# Mutating a nanobody against bacterial cytochrome-c oxidase

Target, bacterial cytochrome-c oxidase (possibly a single domain): MTLIKISTIYFVMGILLGYYMSIVHDYALTPVHVHINLLGWTALTLAGILYHLFPQLAASKLGKIHFWLHNIGLPLMMAGLFLMITLQLESLTPVIAGGATLTTAGILFFALNVWVHLKEEEAA

Starting nanobody, numbered sequentially along the chain: QLQLVESGGGLVQAGGSMRLSCAASGSADVSIAGWHRQAPGKQRELVAAISSVDTYYDDSVKGRFTISRDNTKNTVYLQMNSLKVEDTAVYYCARRTDYPVDDPYWGQGTQVTVSS

The two are predicted to dock like this:
């Protein structure tokens, strides 16, 4: 259940960002808040549940590839986006793009894992 | 550290049956167990796996092989029925977490030979 534990860290960060924006009435970090919750909390929790339930997904090389790309890409994208917004550093655009590319590729490998290894089972 | 003891391999005639066992001793949080096989000149392939709630079988063994678990003995079994010559391989027990980046613990392998 390690992946689900990691996803709760994203959930707390996303909620605290939302709470902060509401208190200060400054919504510039909305893209960070949304992506952390959807790609960090929701996506990783659902993947973790699926890896726990379906052993063929967890044992697959596609699952390992998904995990590495997702968990390297998302922090890079989110840290880059956070710093670009708060420090107005347009030079971080390549970091954000690289992180987004890795995260997208990771999710595509997760989808491939599901399509290849999670087939409809015949009724007994 | 988790130690795996595999047993049950050997020679069997085609159409016969055999049961492999994989007993684990030691300490590790491993929720998933599986059996892989490697035939001569081929890559190691996943044959069957079991989680806390579900099982998986490769299409080549569905209906013939059954994976099961006895948690009181920390042992995983592979019941192999209707064996074919093409099932001849070294069979490896694997125990792992549900965390995809963790490497599995492997057994030493047991030879299964199916003669015609």
């Amino acid at each position: 259940m390690t992946l689900i534990k990691i996803s709760t860290i994203y959930f707390v960060m996303g909620i605290l960002l939302g709470y902060y924006m509401s208190i200060v009435h400054d919504y510039a970090l909305t893209p960070v808040h949304v992506h952390i919750n959807l790609l960090g909390w929701t996506a990783l929790t659902l993947a973790g549940i699926l890896y726990h339930l379906f052993p063929q997904l967890a044992a697959s090389k596609l699952g390992k590839i998904h995990f590495w790309l997702h968990n390297i890409g998302l922090p890079l994208m989110m840290a880059g986006l956070f710093l670009m917004i708060t420090l107005q550093l347009e030079s971080l655009t390549p970091v954000i793009a690289g992180g987004a590319t890795l995260t997208t590729a990771g999710i595509l490998f997760f989808a491939l894992n599901v399509w290849v290894h999670l087939k409809e089972e015949e009724a007994a | 550290q988790l130690q795996l003891v595999e047993s049950g391999g050997g020679l069997v005639q085609a159409g016969g049956s055999m049961r492999l066992s994989c007993a684990a001793s030691g300490s590790a949080d491993v929720s998933i167990a599986g059996w892989h096989r490697q035939a001569p000149g081929k890559q190691r392939e996943l044959v069957a796996a079991i989680s806390s709630v579900d099982t998986y079988y490769d299409d080549s063994v569905k209906g013939r092989f059954t994976i099961s678990r006895d948690n009181t003995k920390n042992t995983v079994y592979l019941q192999m029925n209707s064996l074919k010559v093409e099932d001849t391989a070294v069979y490896y027990c694997a125990r792992r977490t549900d965390y995809p980046v963790d490497d599995p613990y492997w057994g030493q392998g047991t030879q299964v030979t199916v003669s015609s």

All structures and binding effects below were computed rather than measured, and may be mistaken.

## 1. Ser51Asn

Engineered into the starting design, Ser51Asn loosened predicted binding. In the binder's CDR2 loop, Ser51 had hydrogen-bonded to the backbone of target Leu53 and rested against target Pro55. The mutant could not be placed reliably on the target, so its contacts offered no explanation. The starting sequence remained the working design.

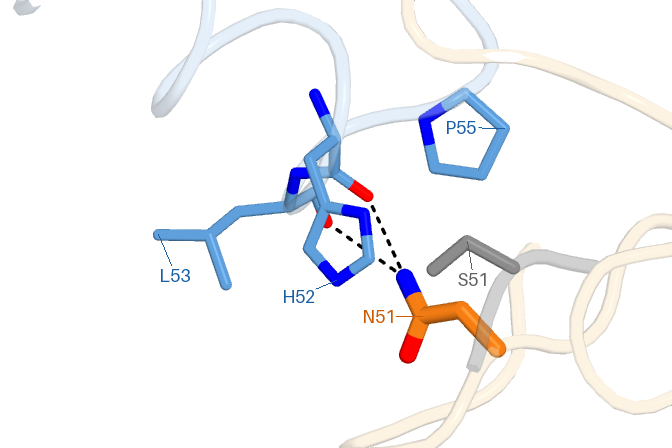
Ser51Asn, with the old side chain in gray, the new one in orange, and target His52, Leu53 and Pro55 in blue. Throughout, dashed lines are the polar contacts of just the one model drawn; a bond that most other predictions lack is treated as absent in the text.

## 2. Asp103Lys

Swapping in Asp103Lys gave a weaker predicted binder. Asp103, in CDR3, had formed a salt bridge with target Lys64. No dependable complex emerged for this candidate, but the charge reversal probably replaced an attraction with repulsion between lysines.

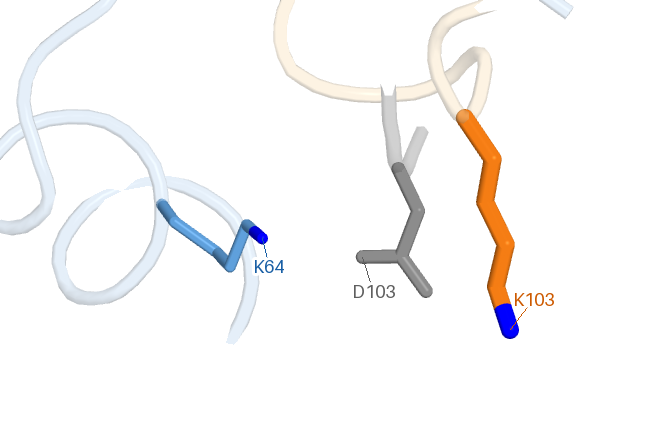
Asp103Lys beside target Lys64.

## 3. Tyr56Val

Tyr56Val was predicted to render the binder less potent at binding. The ring of Tyr56, in CDR2, had lain against target Gln56. The mutant's position on the target was uncertain, although a short, branched valine would plausibly cover less of that surface.

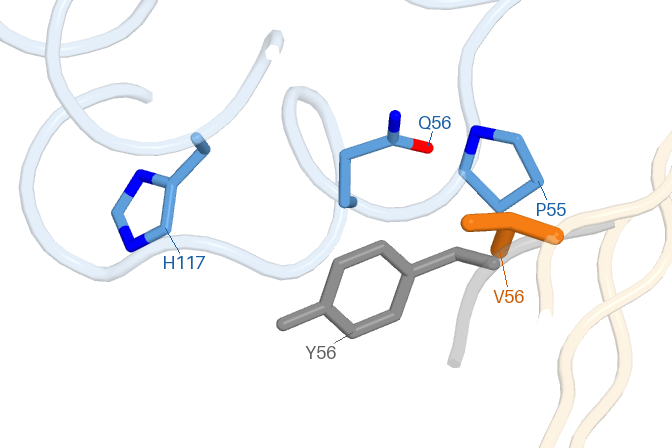
Tyr56Val with target Pro55, Gln56 and His117.

## 4. Tyr99Asp

In the Tyr99Asp variant, the binder's modelled hold on the target was stronger. Tyr99, in CDR3, had packed against target Thr2, Leu3, Ile6 and Phe67. Aspartate kept the packing on Thr2 and hydrogen-bonded to its side chain, as well as to the backbone of target Met1, Thr2 and Leu3. Binder Pro100 also gained contact with target Ala58.

The first turn of a helix exposes backbone NH groups and carries a partial positive charge, so a carboxylate probably suited this site better than an aromatic ring. Tyr99Asp entered the working design.

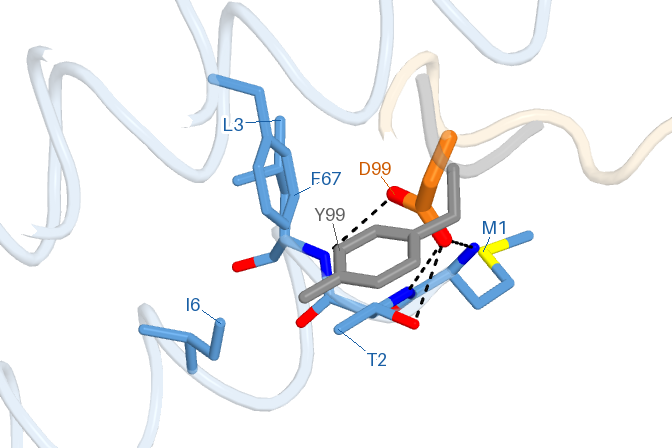
Tyr99Asp with target Met1, Thr2, Leu3, Ile6 and Phe67.

## 5. Tyr56Glu

Relative to the working design, Tyr56Glu was predicted to disfavor complex formation. Glutamate only grazed target Gln56, where the ring had packed, and the binder shifted. The backbone of binder Pro100 gained a hydrogen bond to target Lys64, but binder Ala49 and Arg96 lost their packing on target Pro55 and Ala59, respectively. A flexible, charged side chain seemed a poor substitute for a flat ring.

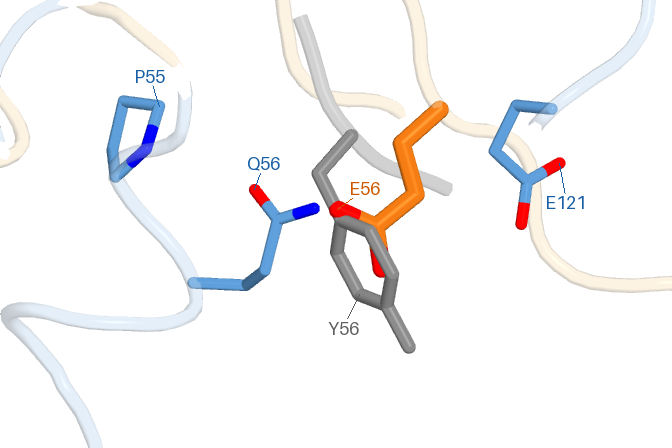
Tyr56Glu near target Pro55, Gln56 and Glu121.

## 6. Asp54Tyr

In the model, Asp54Tyr left the binder about as good at binding as before. Asp54, in CDR2, had made only glancing contact with target Leu53, Phe54 and Pro55. Tyrosine packed against Phe54 and Pro55 and hydrogen-bonded to the backbone of target Lys119, which also gained a salt bridge from binder Asp59. Why these additions brought no benefit was unclear, and the mutation was not kept.

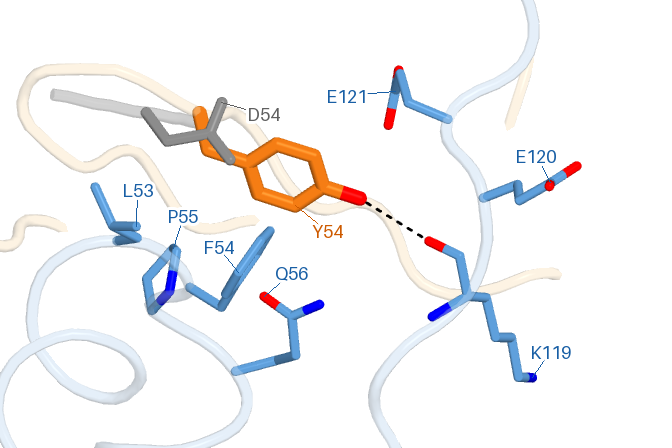
Asp54Tyr with target residues including Leu53, Phe54, Pro55 and Lys119.

## 7. Arg96Met

Introduced into the working design, Arg96Met loosened computed binding. Arg96, in CDR3, had hydrogen-bonded to the backbone of target Ala58 and leaned on target Ala59. Methionine, whose side chain cannot donate such a bond, merely brushed target Pro55 and Ala59. New packing between binder Asp98 and target Met1 apparently did not compensate.

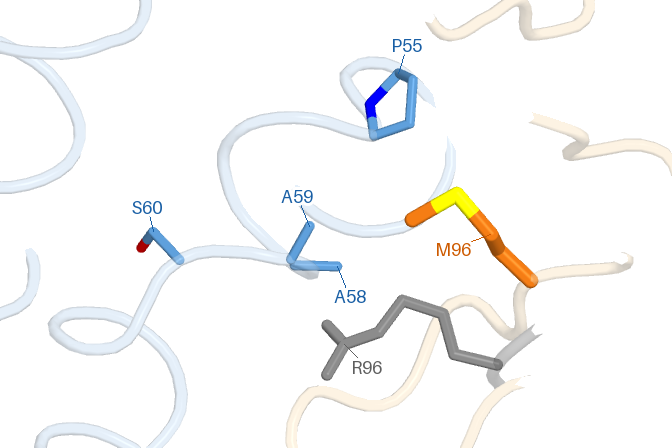
Arg96Met near target Pro55, Ala58, Ala59 and Ser60.

## 8. Tyr56Phe

With Tyr56Phe swapped in, the candidate was predicted to bind much like the working design. Phenylalanine lay against target Gln56 as tyrosine had. Taken with the valine and glutamate results, this suggested that the ring mattered and the hydroxyl was dispensable. The working design kept tyrosine.

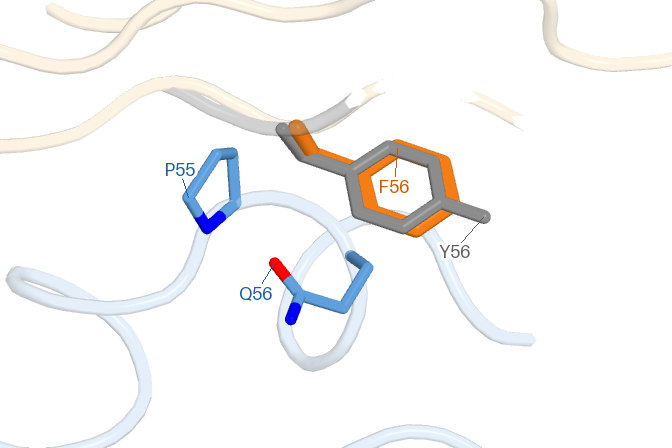
Tyr56Phe beside target Pro55 and Gln56.

## 9. Asp98Gln

Asp98Gln rendered the binder far less potent in predicted binding. Asp98, in CDR3, had hydrogen-bonded to the backbone of target Met1 and to target His52, against which it also packed. The mutant gave no trustworthy bound structure. Glutamine is longer and neutral, so either reach or charge may have mattered near the target's amino terminus.

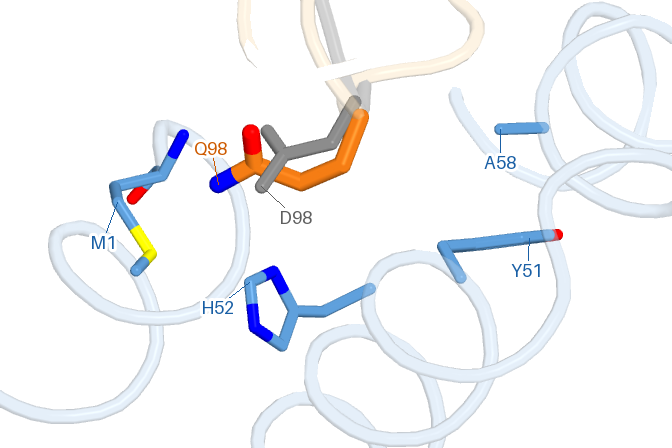
Asp98Gln with target Met1, Tyr51, His52 and Ala58.

## 10. Ser51Met

In the Ser51Met variant, the computed hold on the target was far weaker. In the working design, Ser51 hydrogen-bonded to the backbone of target His52 and touched target Pro55. The mutant's binding mode was unresolved, but a long, nonpolar side chain was probably ill suited to a site so close to polar backbone.

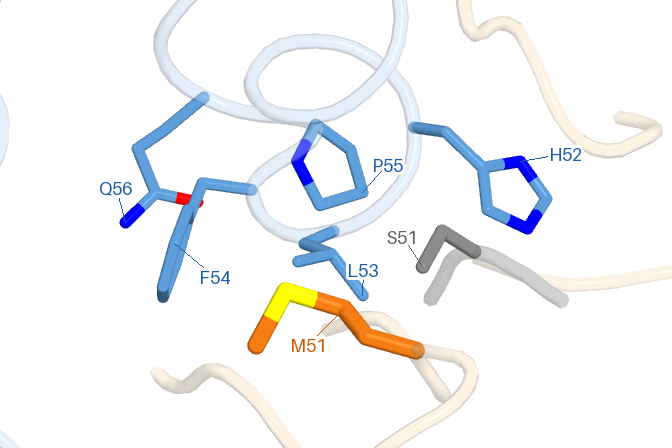
Ser51Met alongside target His52 through Gln56.

## 11. Asp54Asn

Compared with the working design, Asp54Asn favored complex formation in the prediction. Where aspartate had skimmed the surface, asparagine hydrogen-bonded to the backbone of target Leu53 and packed against target Leu53 and Phe54. Binder Asp59 gained a salt bridge to target Lys119, while binder Pro100 lost contact with target Phe67.

That salt bridge had also appeared with tyrosine, to no advantage. The likelier explanation was therefore the amide, which can donate a hydrogen bond to a backbone carbonyl as a carboxylate cannot. Asp54Asn was carried forward.

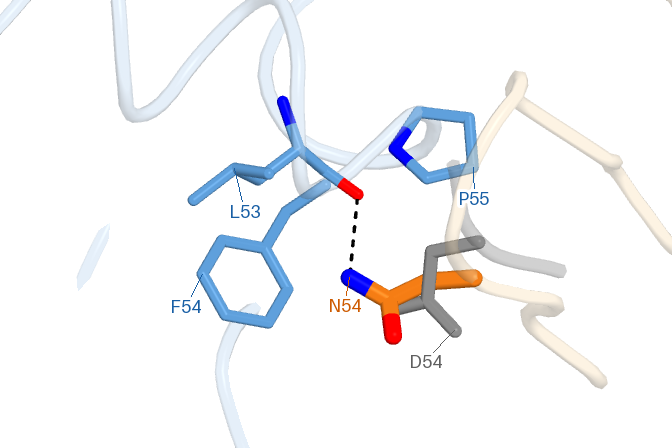
Asp54Asn with target Leu53, Phe54 and Pro55.

## 12. Ser51Asn

Modelled in the updated working design, Ser51Asn left the binder better at binding and was kept. Serine had here bonded to the backbone of target Leu53; asparagine bonded to that of target His52 and stayed against target Pro55. Binder Ser52 lost its hydrogen bond to target His52, and binder Asn54 its packing on target Leu53.

These contacts did not readily explain the gain. The same mutation had been unfavorable before Tyr99Asp and Asp54Asn were present, so its effect apparently depended on the surrounding sequence.

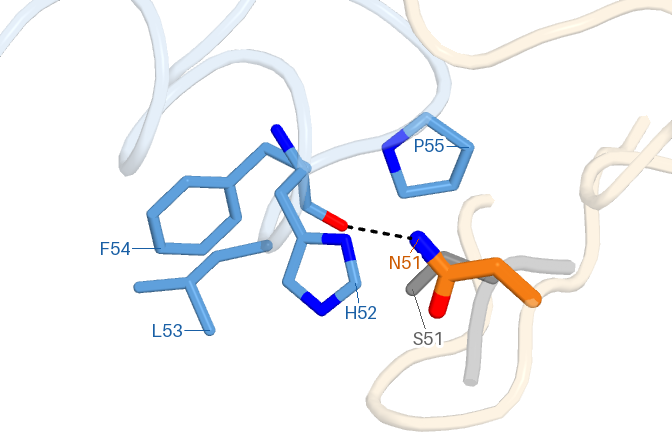
Ser51Asn alongside target His52 through Pro55.

## 13. Pro100Asn

Built into the working design, Pro100Asn loosened predicted binding. Pro100, in CDR3, had nestled against target Tyr51 and Gly63. Asparagine instead packed and hydrogen-bonded at target Thr2 and Leu3, and the binder moved. Binder Asn54 and Asp98 lost packing on target Phe54 and His52, respectively, and binder Asp99 lost its bond to the target Thr2 backbone. Proline's rigidity may have kept the loop aligned.

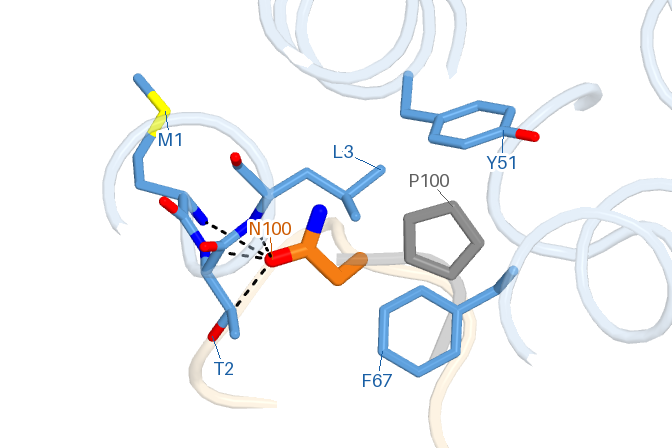
Pro100Asn, with the old binder overlaid on the new pose, near target Thr2, Leu3, Tyr51 and Phe67.

## 14. Tyr57Pro + Val101Ala

Swapping in Tyr57Pro + Val101Ala produced a much weaker predicted binder. In CDR2, Tyr57 had made no lasting contact, whereas proline touched target Glu122. In CDR3, Val101 had packed against target Phe67 and Trp68, and alanine retained only Phe67.

Other contacts rearranged: binder Val53 lost its packing and Asn54 its hydrogen bond at target Leu53, while binder Tyr56 engaged target Leu53 and Phe54. Proline may have distorted CDR2, but neither mutation was tested alone.

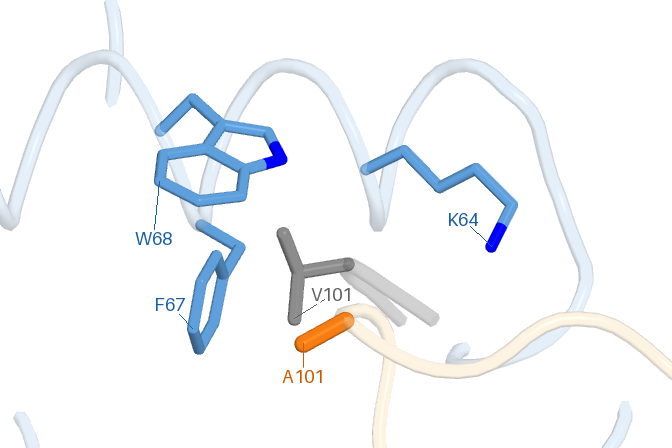
Val101Ala with target Lys64, Phe67 and Trp68.

## 15. Asp103Arg

Asp103Arg was computed to make the binder less potent at binding. The salt bridge to target Lys64 disappeared and arginine found no stable partner, although binder Pro100 regained contact with target Phe67. Together with the lysine result, this pointed to a preference for negative charge here.

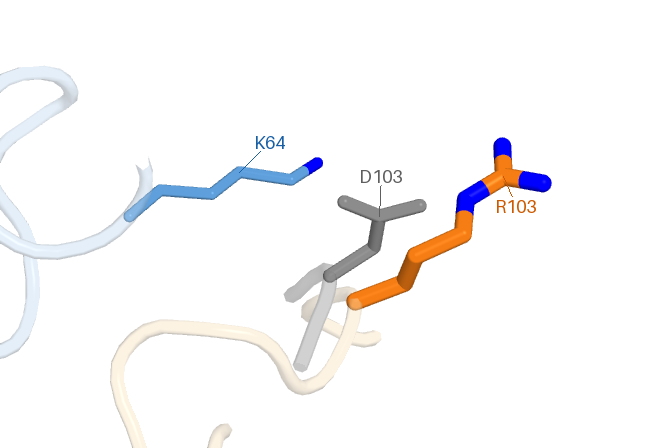
Asp103Arg beside target Lys64.

## 16. Asn54Gly + Arg96Tyr

In the Asn54Gly + Arg96Tyr variant, the predicted hold was much weaker. Glycine gave up the hydrogen bond to target Leu53 and the packing on target Phe54, and scarcely reached target Pro55. Tyrosine still met target Ala59 but lacked arginine's bond to target Ala58. Each mutation removed a link to the target backbone, and their shares of the loss could not be separated.

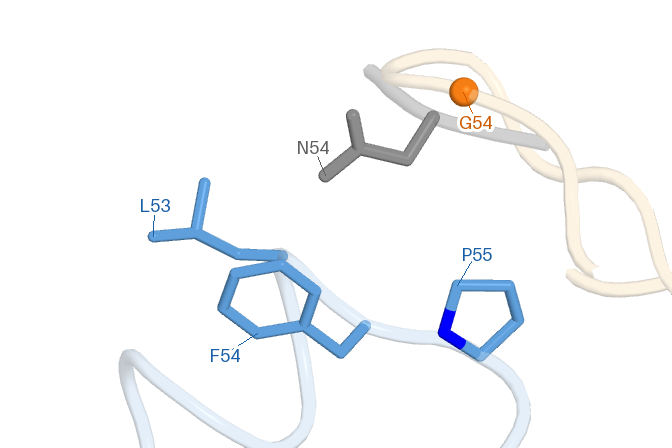
Asn54Gly near target Leu53, Phe54 and Pro55.

## 17. Pro100Gln

Relative to the working design, Pro100Gln strongly disfavored the modelled complex. Glutamine traded proline's packing on target Tyr51 and Gly63 for target Met1, Thr2 and Phe67, bonding to the Thr2 backbone. The binder shifted, bringing its Asp99 onto target His52 but losing packing at target Phe54, Pro55 and Ala59. As with asparagine, new local contacts seemed to come at the expense of the wider fit.

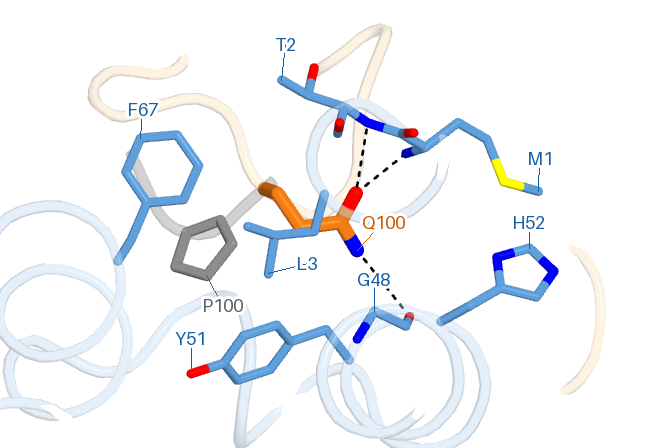
Pro100Gln with target residues including Met1, Thr2, Tyr51, His52 and Phe67.

## 18. Tyr56Lys + Arg96Val

In the model, Tyr56Lys + Arg96Val left the binder far worse at binding. No reliable placement was found. The pair removed the ring that had covered target Gln56 and the arginine that had engaged target Ala58 and Ala59. Earlier single mutations suggested that either loss could have contributed.

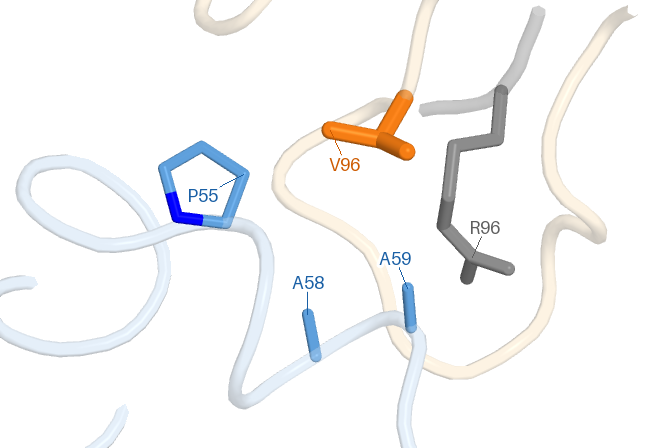
Arg96Val near target Pro55, Ala58 and Ala59.

## 19. Ala28Pro + Val101Gly

Engineered into the working design, Ala28Pro + Val101Gly tightened predicted binding, and both were kept. Position 28, in CDR1, made no persistent target contact before or after. Glycine surrendered valine's packing on target Phe67 and Trp68, only grazing them and target Lys64, while binder Pro100 settled against Phe67.

Glycine may have let CDR3 adjust, or proline may have stiffened CDR1. The contacts did not settle the question, and neither mutation could be credited alone.

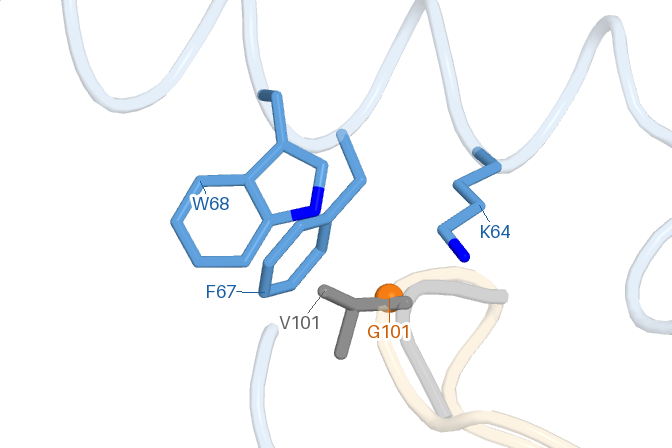
Val101Gly with target Lys64, Phe67 and Trp68.

## The final design and the target's preferences

Candidate 19 was the best overall, with far better predicted binding than the start and a confidently modelled interface. It carried Ala28Pro + Ser51Asn + Asp54Asn + Tyr99Asp + Val101Gly.

Final sequence: QLQLVESGGGLVQAGGSMRLSCAASGSPDVSIAGWHRQAPGKQRELVAAINSVNTYYDDSVKGRFTISRDNTKNTVYLQMNSLKVEDTAVYYCARRTDDPGDDPYWGQGTQVTVSS

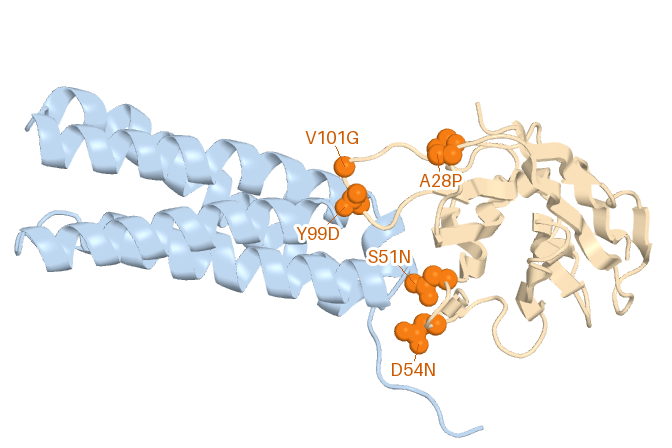
The final complex, with the target in pale blue, the binder in pale orange and side chains that differ from the start as orange spheres.

In CDR3, the predictions favored short acidic side chains: Asp98 and Asp99 at the target's amino terminus, and Asp103 opposite target Lys64. They also favored Arg96 as a long hydrogen-bond donor to the target Ala58 backbone, and a compact, rigid Pro100 against target Tyr51, Ala58, Gly63 and Phe67. Position 101 needed no side chain, at least alongside Pro28.

In CDR2, they favored asparagines at 51 and 54, bonded to the backbone of target His52 and Leu53, although Asn51 helped only in the later background. Position 56 preferred an aromatic ring against target Gln56. Binder Ile32, Leu46, Ala49 and Val53 supplied surrounding packing, and Asp59 paired with target Lys119, but these were never varied.

The predictions argued against positive charge at binder position 103, glutamine at 98, amides at 100, methionine at 51 or 96, and loss of the ring at 56.